The target is an HTH DNA binding protein with this sequence: MARMGRNARPVSKATKALAEAIREAQGAANLSGAELARRAGIPYSSFRKIREGEVTISWEQIRMIVAALGIDATDLVTRAEEIEDGFSR

The starting design is a minibinder of 68 residues: FEGLPYSVRMSILRSMFRDGIRRLEELEKEGPGNEEEIEEINRMLQMILEAMEEVEEEEEEEEEEEEQ

Computed backbone of the complex, before any changes:
């Protein structure tokens, strides 16, 4: 995959919206970023990049995060869709 | 698909993603025995996420060209 080295590119609107939805869910769960990353089994450095929207998130990472938060993946995705729709306004 | 507006393409991908998640949850509630289908759905969901990124990248390129 010749395009995997594009870490310096701006992240997409979809990635930013999903990262924001994750930040909202973390706050609602009253968990620190370190605690959420530990519960999800994701290295903190990777989790920080995901939360800040610096990298695209994989489905596996989404699944780990929602399990750690105790929410449904559909709830997270629905919230991300709403956030992204607000960007288009 | 490529001829559709950004918002329509993203709406289709989000719908497919949500339906895939719902199906995955149904299989997990059935208990053991669905591991192969669960794995297939996990792969499909990853592919949908990658397709969303491609659609967004294409939209950004089109916007840059129009501004010139």
């Amino acid at each position: 995959m010749a395009r995997m080295g594009r870490n310096a590119r701006p992240v997409s609107k979809a990635t930013k919206a999903l990262a924001e939805a994750i930040r909202e869910a973390q706050g609602a769960a009253n968990l620190s970023g370190a605690e959420l990353a530990r519960r999800a089994g994701i290295p903190y450095s990777s989790f920080r990049k995901i939360r800040e929207g610096e990298v695209t998130i994989s489905w596996e990472q989404i699944r780990m995060i929602v399990a750690a938060l105790g929410i449904d993946a559909t709830d997270l995705v629905t919230r991300a869709e709403e956030i992204e729709d607000g960007f288009s306004r | 698909f490529e001829g559709l507006p950004y918002s329509v393409r993203m709406s289709i991908l989000r719908s497919m993603f949500r339906d895939g998640i719902r199906r995955l949850e149904e299989l997990e509630k059935e208990g053991p025995g669905n591991e192969e289908e669960i794995e297939e759905i996990n792969r499909m969901l990853q592919m949908i996420l990658e397709a969303m990124e491609e659609v967004e990248e294409e939209e950004e390129e089109e916007e840059e060209e129009e501004e010139q």

The site centres on the target's W59, a large aromatic residue, with A73 and V77 nearby. The binder lays two helices across it, surrounding W59 with its own F17, I21, L24, N42, L45 and L49. Its first helix also meets an acidic stretch of the target that includes D72, E81 and E84, while its second runs past the target's S58 and T56 toward S12, K13 and T15. Nothing here is measured: structures are computed, and each verdict on binding comes from a prediction of interface quality.

What happens when E becomes L at position 57, in the binder's second helix? By the model, the design is more likely to bind. The glutamate has no lasting contact with the target, whereas leucine rests against the target's S12. The binder also gains hydrogen bonds from E53 and E60 to the target backbone at S12 and K13, and a salt bridge from R14 to the target's D85. A nonpolar side chain here may help the helix settle. The mutation is kept.

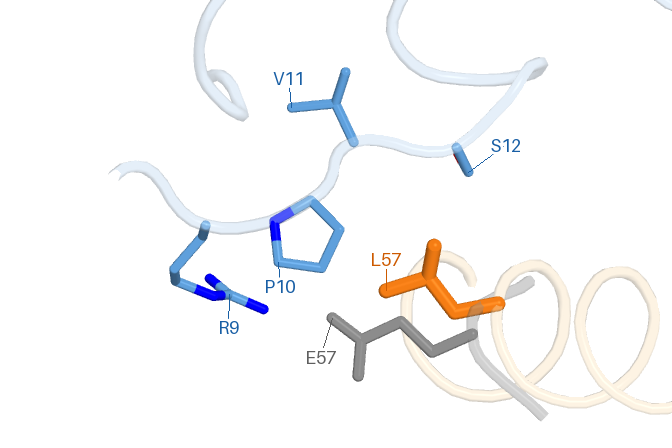
E to L at position 57 beside target R9, P10, V11 and S12, with the old side chain gray, the new one orange and target residues blue. These views use one predicted model apiece and draw its polar contacts as dashes; the text goes by what most predictions agree on, which may be fewer bonds.

How does the binder fare with L to H at position 49, E to D at 60 and E to T at 63? The model finds it far less likely to bind than the best design so far and cannot place it reliably. Beforehand, L49 lies against the target's S58 and W59, E60 bonds to the target's K13 backbone, and E63 only grazes that lysine. Polar histidine may suit the tryptophan's surroundings poorly, though the three effects cannot be separated. All are dropped.

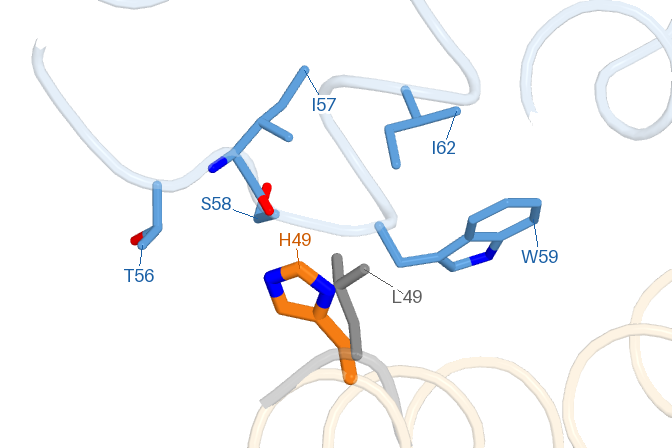
L to H at position 49, laid onto the earlier pose, with target T56, I57, S58, W59 and I62.

What about E to V at position 25, L to I at 45 and E to L at 60? Binding is predicted to be less likely, so these are set aside. Valine removes a negative charge near the target's D72, but I45 loses leucine's contact with the target's W59, and L60 cannot make glutamate's hydrogen bond. The binder shifts, gaining contacts at target T74 and V77 while its F17 and N42 lose interactions with W59. That looks like a poor exchange.

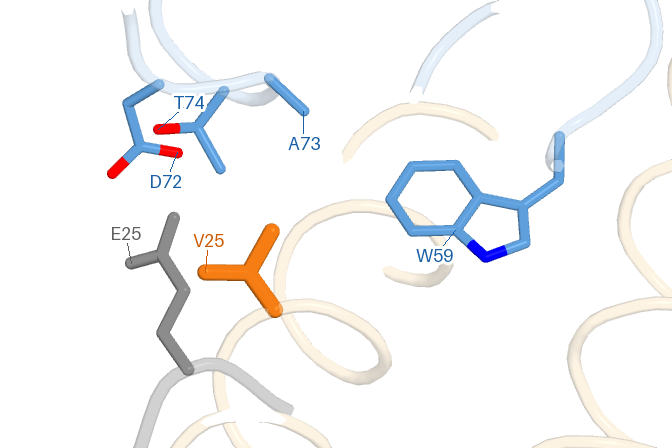
E to V at position 25, with target W59, D72, A73 and T74.

Suppose R becomes E at position 14, in the first helix: what follows? This design is far less likely to bind, by the model, and has no dependable pose. Arginine lies along the target's E81 and forms salt bridges with its E84 and D85. Glutamate would put a negative charge among those acids, presumably turning attraction into repulsion. R14 stays.

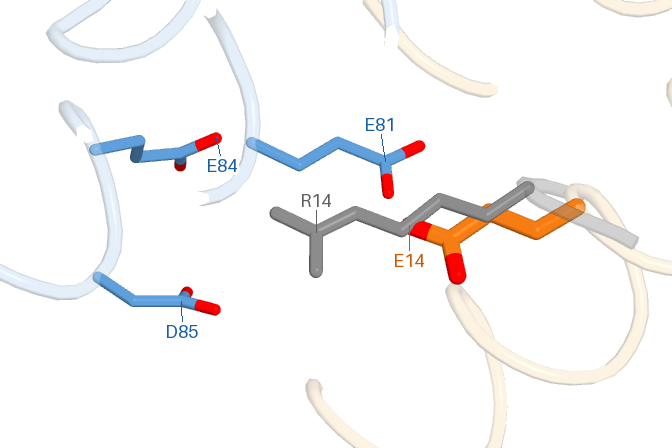
R to E at position 14, laid onto the earlier pose, with target E81, E84 and D85.

What comes of pairing Q to H at position 46 with E to D at 53? The predicted chance of binding falls sharply, and the pair is discarded. Q46 normally bonds to the backbone of the target's W59, and E53 to the target's S12 and T15. Aspartate keeps the charge with less reach, and histidine holds its polar atoms in a rigid ring. Either could spoil those hydrogen bonds, but the new pose is too uncertain to tell.

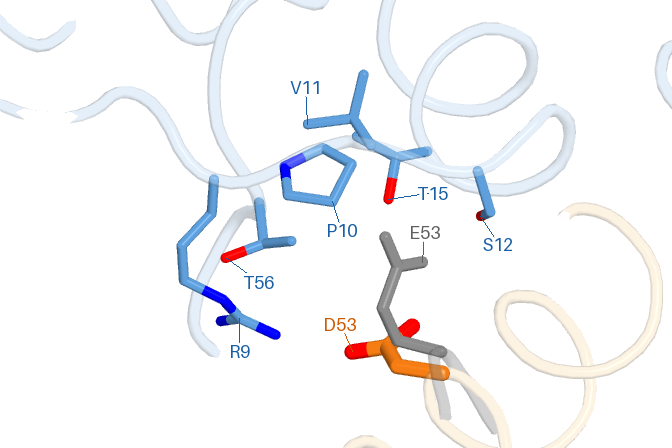
E to D at position 53, laid onto the earlier pose, with target residues including S12, T15 and T56.

And E to Q at position 54, together with E to S at 56? The model rates this as more likely to bind, making it the best design so far. Position 54 has no steady contact either way. E56 sits against the target's S12 but close to its negatively charged E84, while the small, neutral serine only brushes that area. The binder's E60 also gains packing against the target's K13. Reduced repulsion is a plausible explanation, although neither mutation is tested alone.

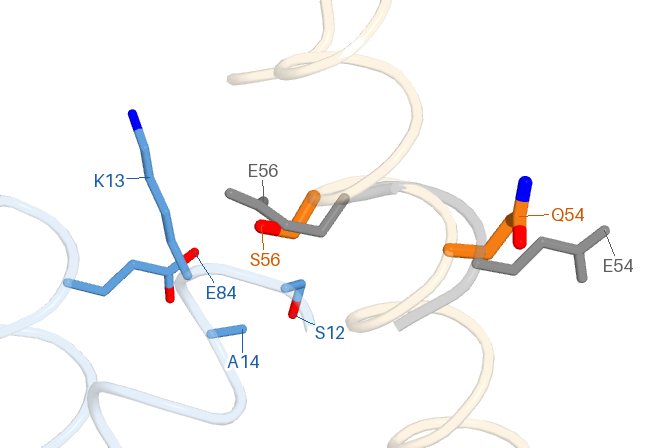
E to S at position 56 and E to Q at 54, with target S12, K13, A14 and E84.

Where do S to R at position 15, L to G at 45 and E to I at 59 lead? They give a design much less likely to bind, by the model, and are not kept. Binder positions 15 and 59 stay clear of the target. L45, however, presses on the target's W59, which glycine scarcely reaches. Glycine also tends to destabilize helices, so lost packing and a looser helix may outweigh new contacts elsewhere.

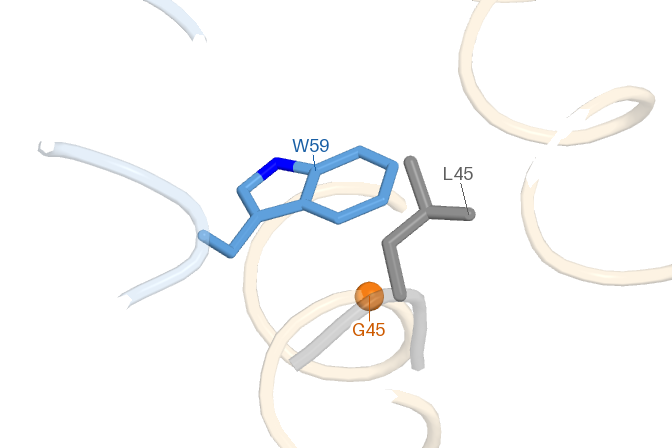
L to G at position 45, with target W59.

What is the effect of F to I at position 17, N to L at 42 and E to H at 53? Binding becomes far less likely in the prediction, and none carries forward. I17 still meets the target's W59 and V77, but L42 cannot make asparagine's hydrogen bonds to the target's W59 and R63. H53 keeps the bond to the target's T15 while losing those to its S12. The missing polar contacts offer a likely reason.

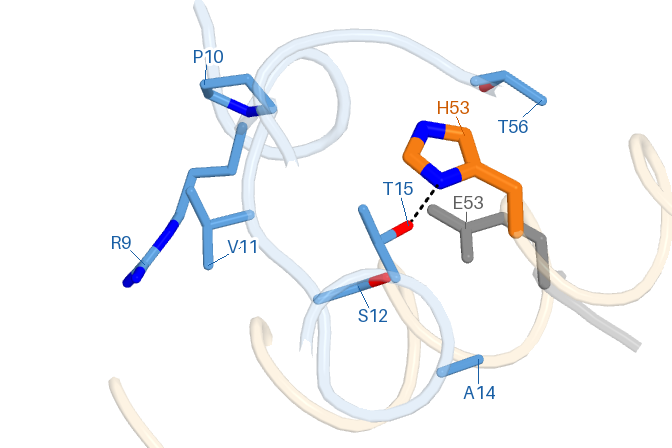
E to H at position 53, with target residues including S12, T15 and T56.

How do L to D at position 49 and L to K at 57 turn out? By the model, the design is far less likely to bind, and its placement is uncertain. In the best design so far, L49 nestles against the target's S58, W59 and I62, and L57 against its S12. Burying a charge is costly, which probably counts against aspartate at 49, though the lysine may contribute. Both leucines remain.

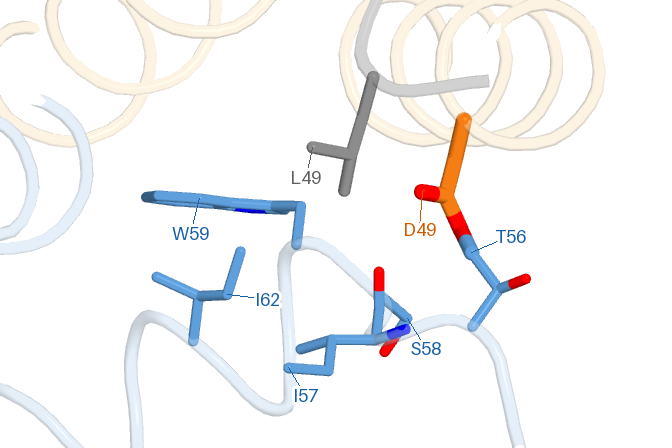
L to D at position 49, with target T56, I57, S58, W59 and I62.

What if R becomes N at position 18 and N becomes M at 42? The modelled likelihood of binding drops steeply, so both are dropped. Position 18 touches the target only lightly before and after, but loses a positive charge near the target's E81. Methionine packs against the target's W59 and R63 without the hydrogen bonds that asparagine makes. Together with the earlier leucine, this suggests that position 42 needs more than nonpolar bulk.

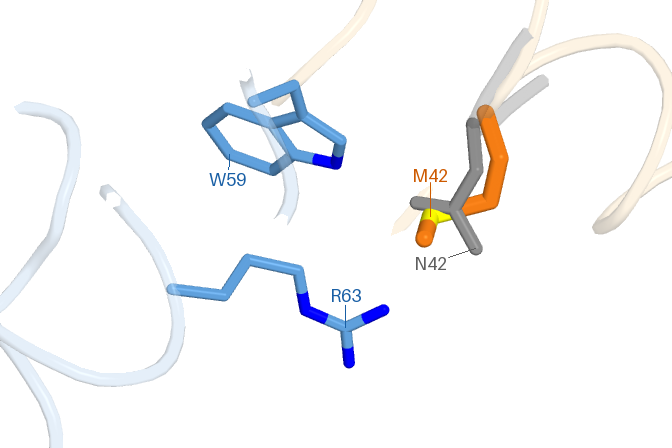
N to M at position 42, with target W59 and R63.

How does the design respond to R to Q at position 9 and R to K at 18? It is more likely to bind, by the model, and both mutations carry forward. Position 9 remains out of contact. Where R18 merely skims the target's E81, lysine forms a salt bridge with it and rests on the target's V77. That closer fit may explain the gain, even though the binder's N42 loses its bond to the target's R63.

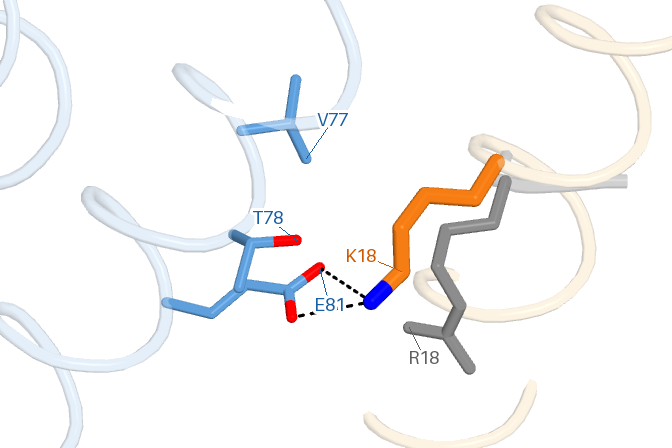
R to K at position 18, with target V77, T78 and E81.

What does E to K at position 36 do? The model finds binding about as likely as before. Neither side chain makes a steady contact with the target, which probably explains why reversing this charge matters so little. The best design so far is unchanged.

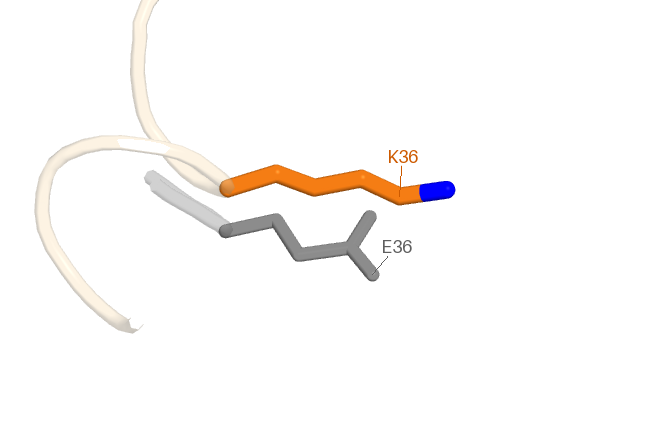
E to K at position 36, with no target residue close enough to draw.

What should we expect from E to H at position 2 and S to D at 7? The result is less likely to bind, by the model, and is set aside. Neither position engages the target before or after, and the binder's Y6 actually gains a hydrogen bond to the target's E84. The contacts do not explain this decline.

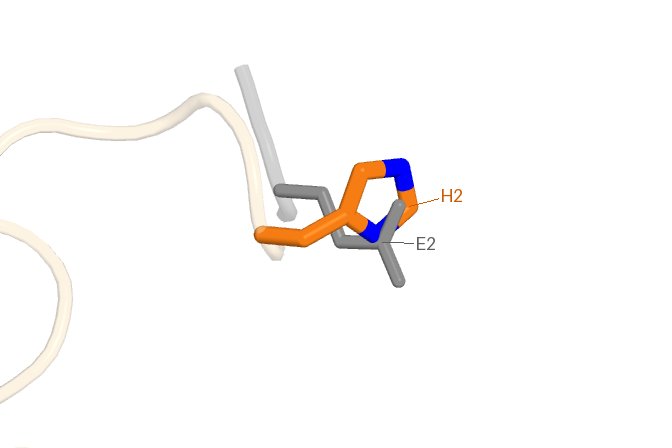
E to H at position 2, with no target residue near enough to show.

What if S to D at position 7 comes instead with E to R at 26 and M to I at 52? The predicted likelihood of binding holds about level, and the set is not adopted. Positions 7 and 26 stay off the target, while I52 just grazes its A14. Since D7 is tolerated here, the previous decline may owe more to H2, though neither design isolates it.

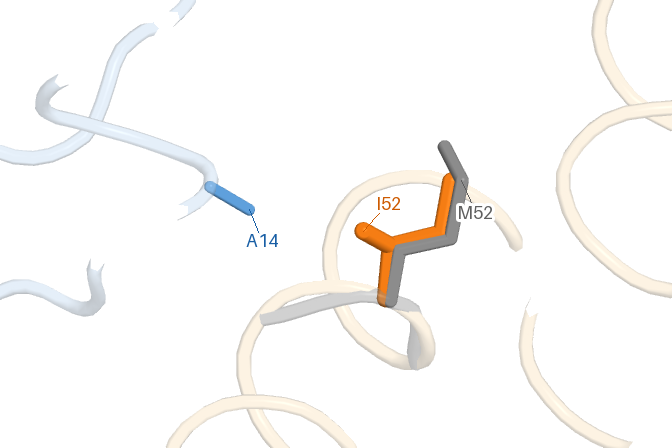
M to I at position 52, with target A14.

How about E to K at position 30 and I to A at 41? By the model, this is roughly as likely to bind as the best design so far, which keeps its place. Neither position has a lasting target contact in either form, so the reversed charge and smaller side chain appear to leave the interface alone.

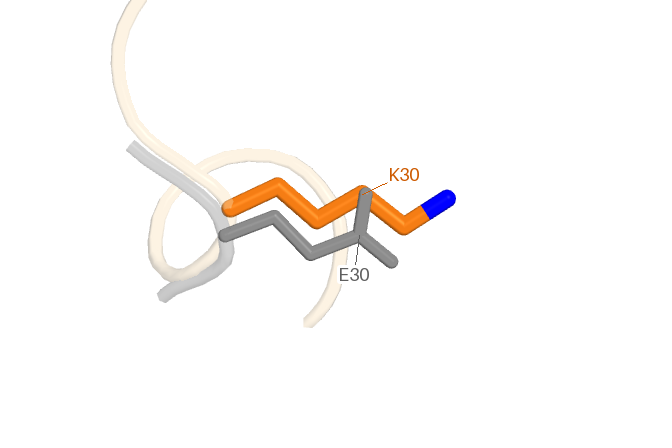
E to K at position 30, with no target residue within drawing range.

What results from E to K at position 25, E to K at 36 and E to A at 64? The model judges binding more likely, and all three are kept. E25 has no steady partner, but K25 forms a salt bridge with the target's D72, while the binder's I21 loses contact with the target's T74. Positions 36 and 64 stay out of contact. Because K36 alone changes little, the new charge pair is the likeliest cause, though A64 cannot be excluded.

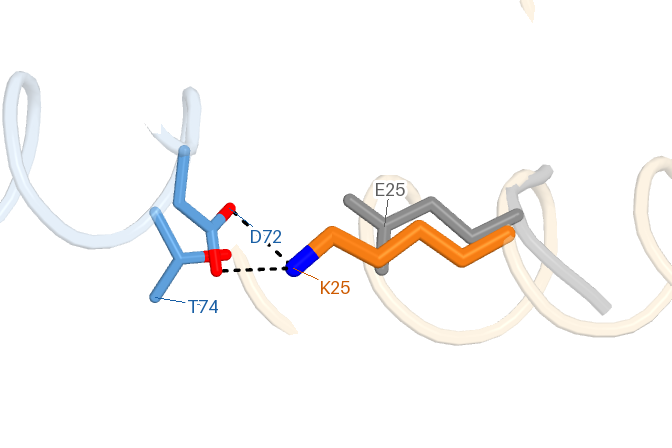
E to K at position 25, with target D72 and T74.

What happens with R to K at position 14, L to Y at 49 and E to L at 53? This design is far less likely to bind, by the model, and is discarded. K14 keeps the salt bridge to the target's E84 but loses its D85. The bulkier Y49 leaves the target's S58 and W59 for its L18 and I57, still touching I62. L53 retains packing on the target's T56 but cannot bond to its S12 or T15. Any of these losses could matter.

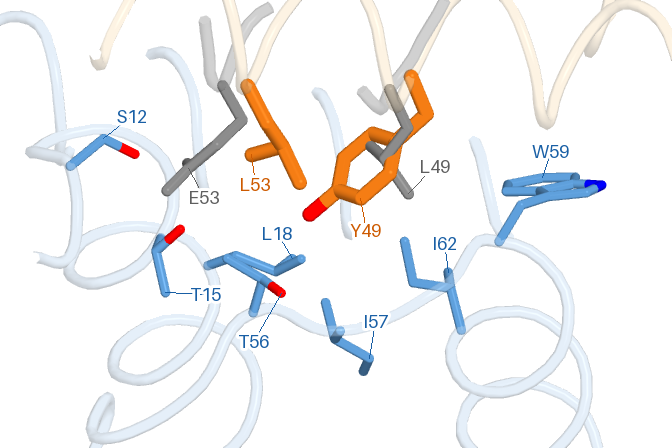
E to L at position 53 and L to Y at 49, with target S12, T15, L18, T56, I57, W59 and I62.

How does E to K at position 30 fare alongside M to R at 47? Binding is neither clearly more nor less likely in the model, so the pair is left out. Old and new side chains alike lack steady target contacts, suggesting that extra positive charge does little without an acidic partner in reach.

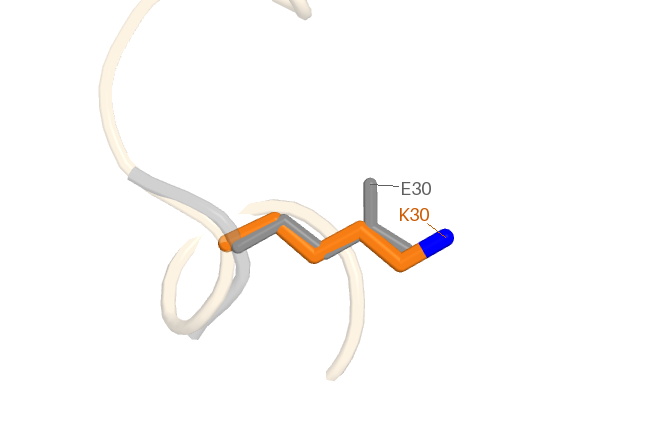
E to K at position 30, with no target residue close enough to appear.

And what of N to A at position 34, in the loop between the helices, with E to Q at 37? The modelled chance of binding stays about the same, and neither is retained. Both positions lie off the interface before and after, consistent with the lack of effect.

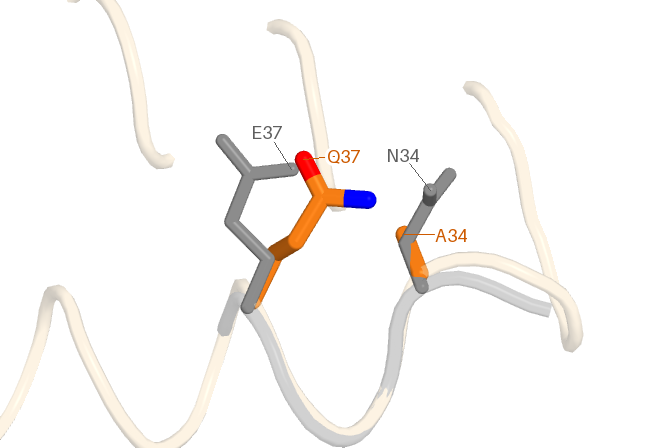
N to A at position 34 and E to Q at 37, with no target residue near enough to draw.

The best design overall carries Q9, K18, K25, K36, Q54, S56, L57 and A64 in place of the starting residues. By the model, it is far more likely to bind than the starting design, and its interface is predicted with confidence. Its sequence is: FEGLPYSVQMSILRSMFKDGIRRLKELEKEGPGNEKEIEEINRMLQMILEAMEQVSLEEEEEEAEEEQ

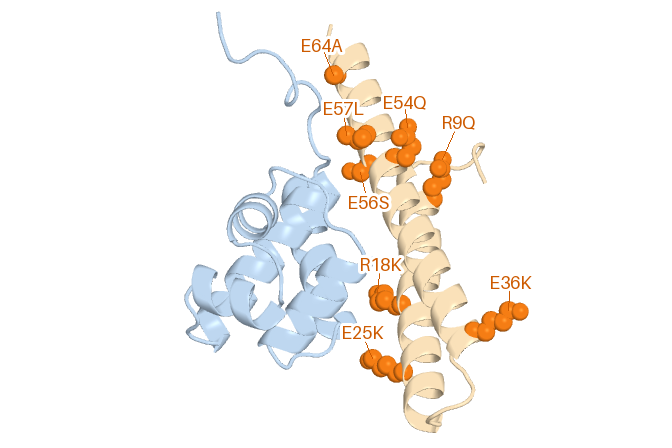
The whole final complex, with the target pale blue, the binder pale orange and side chains that differ from the start as orange spheres.

Against this target, the predictions favor a nonpolar cradle for W59, built from the binder's F17, I21, L45 and L49. Around it they favor polar side chains of suitable reach: N42 and Q46 to bond with that tryptophan and its backbone, and E53 to bond with the target's S12 and T15. Farther along the second helix, L57 covers the target's S12 and E60 bonds to its K13 backbone, while a small, neutral residue seems to suit position 56.

On the first helix, the predictions favor positive charges facing the target's acids: R14 toward E84 and D85, K18 toward E81, and K25 toward D72. The clearest thing to avoid is an acid at binder position 14. Designs with several mutations also argue, less directly, against replacing the leucines at 45 and 49 or giving up the hydrogen bonds at 42, 46 and 53. Changes away from these contacts mostly leave predicted binding where it is.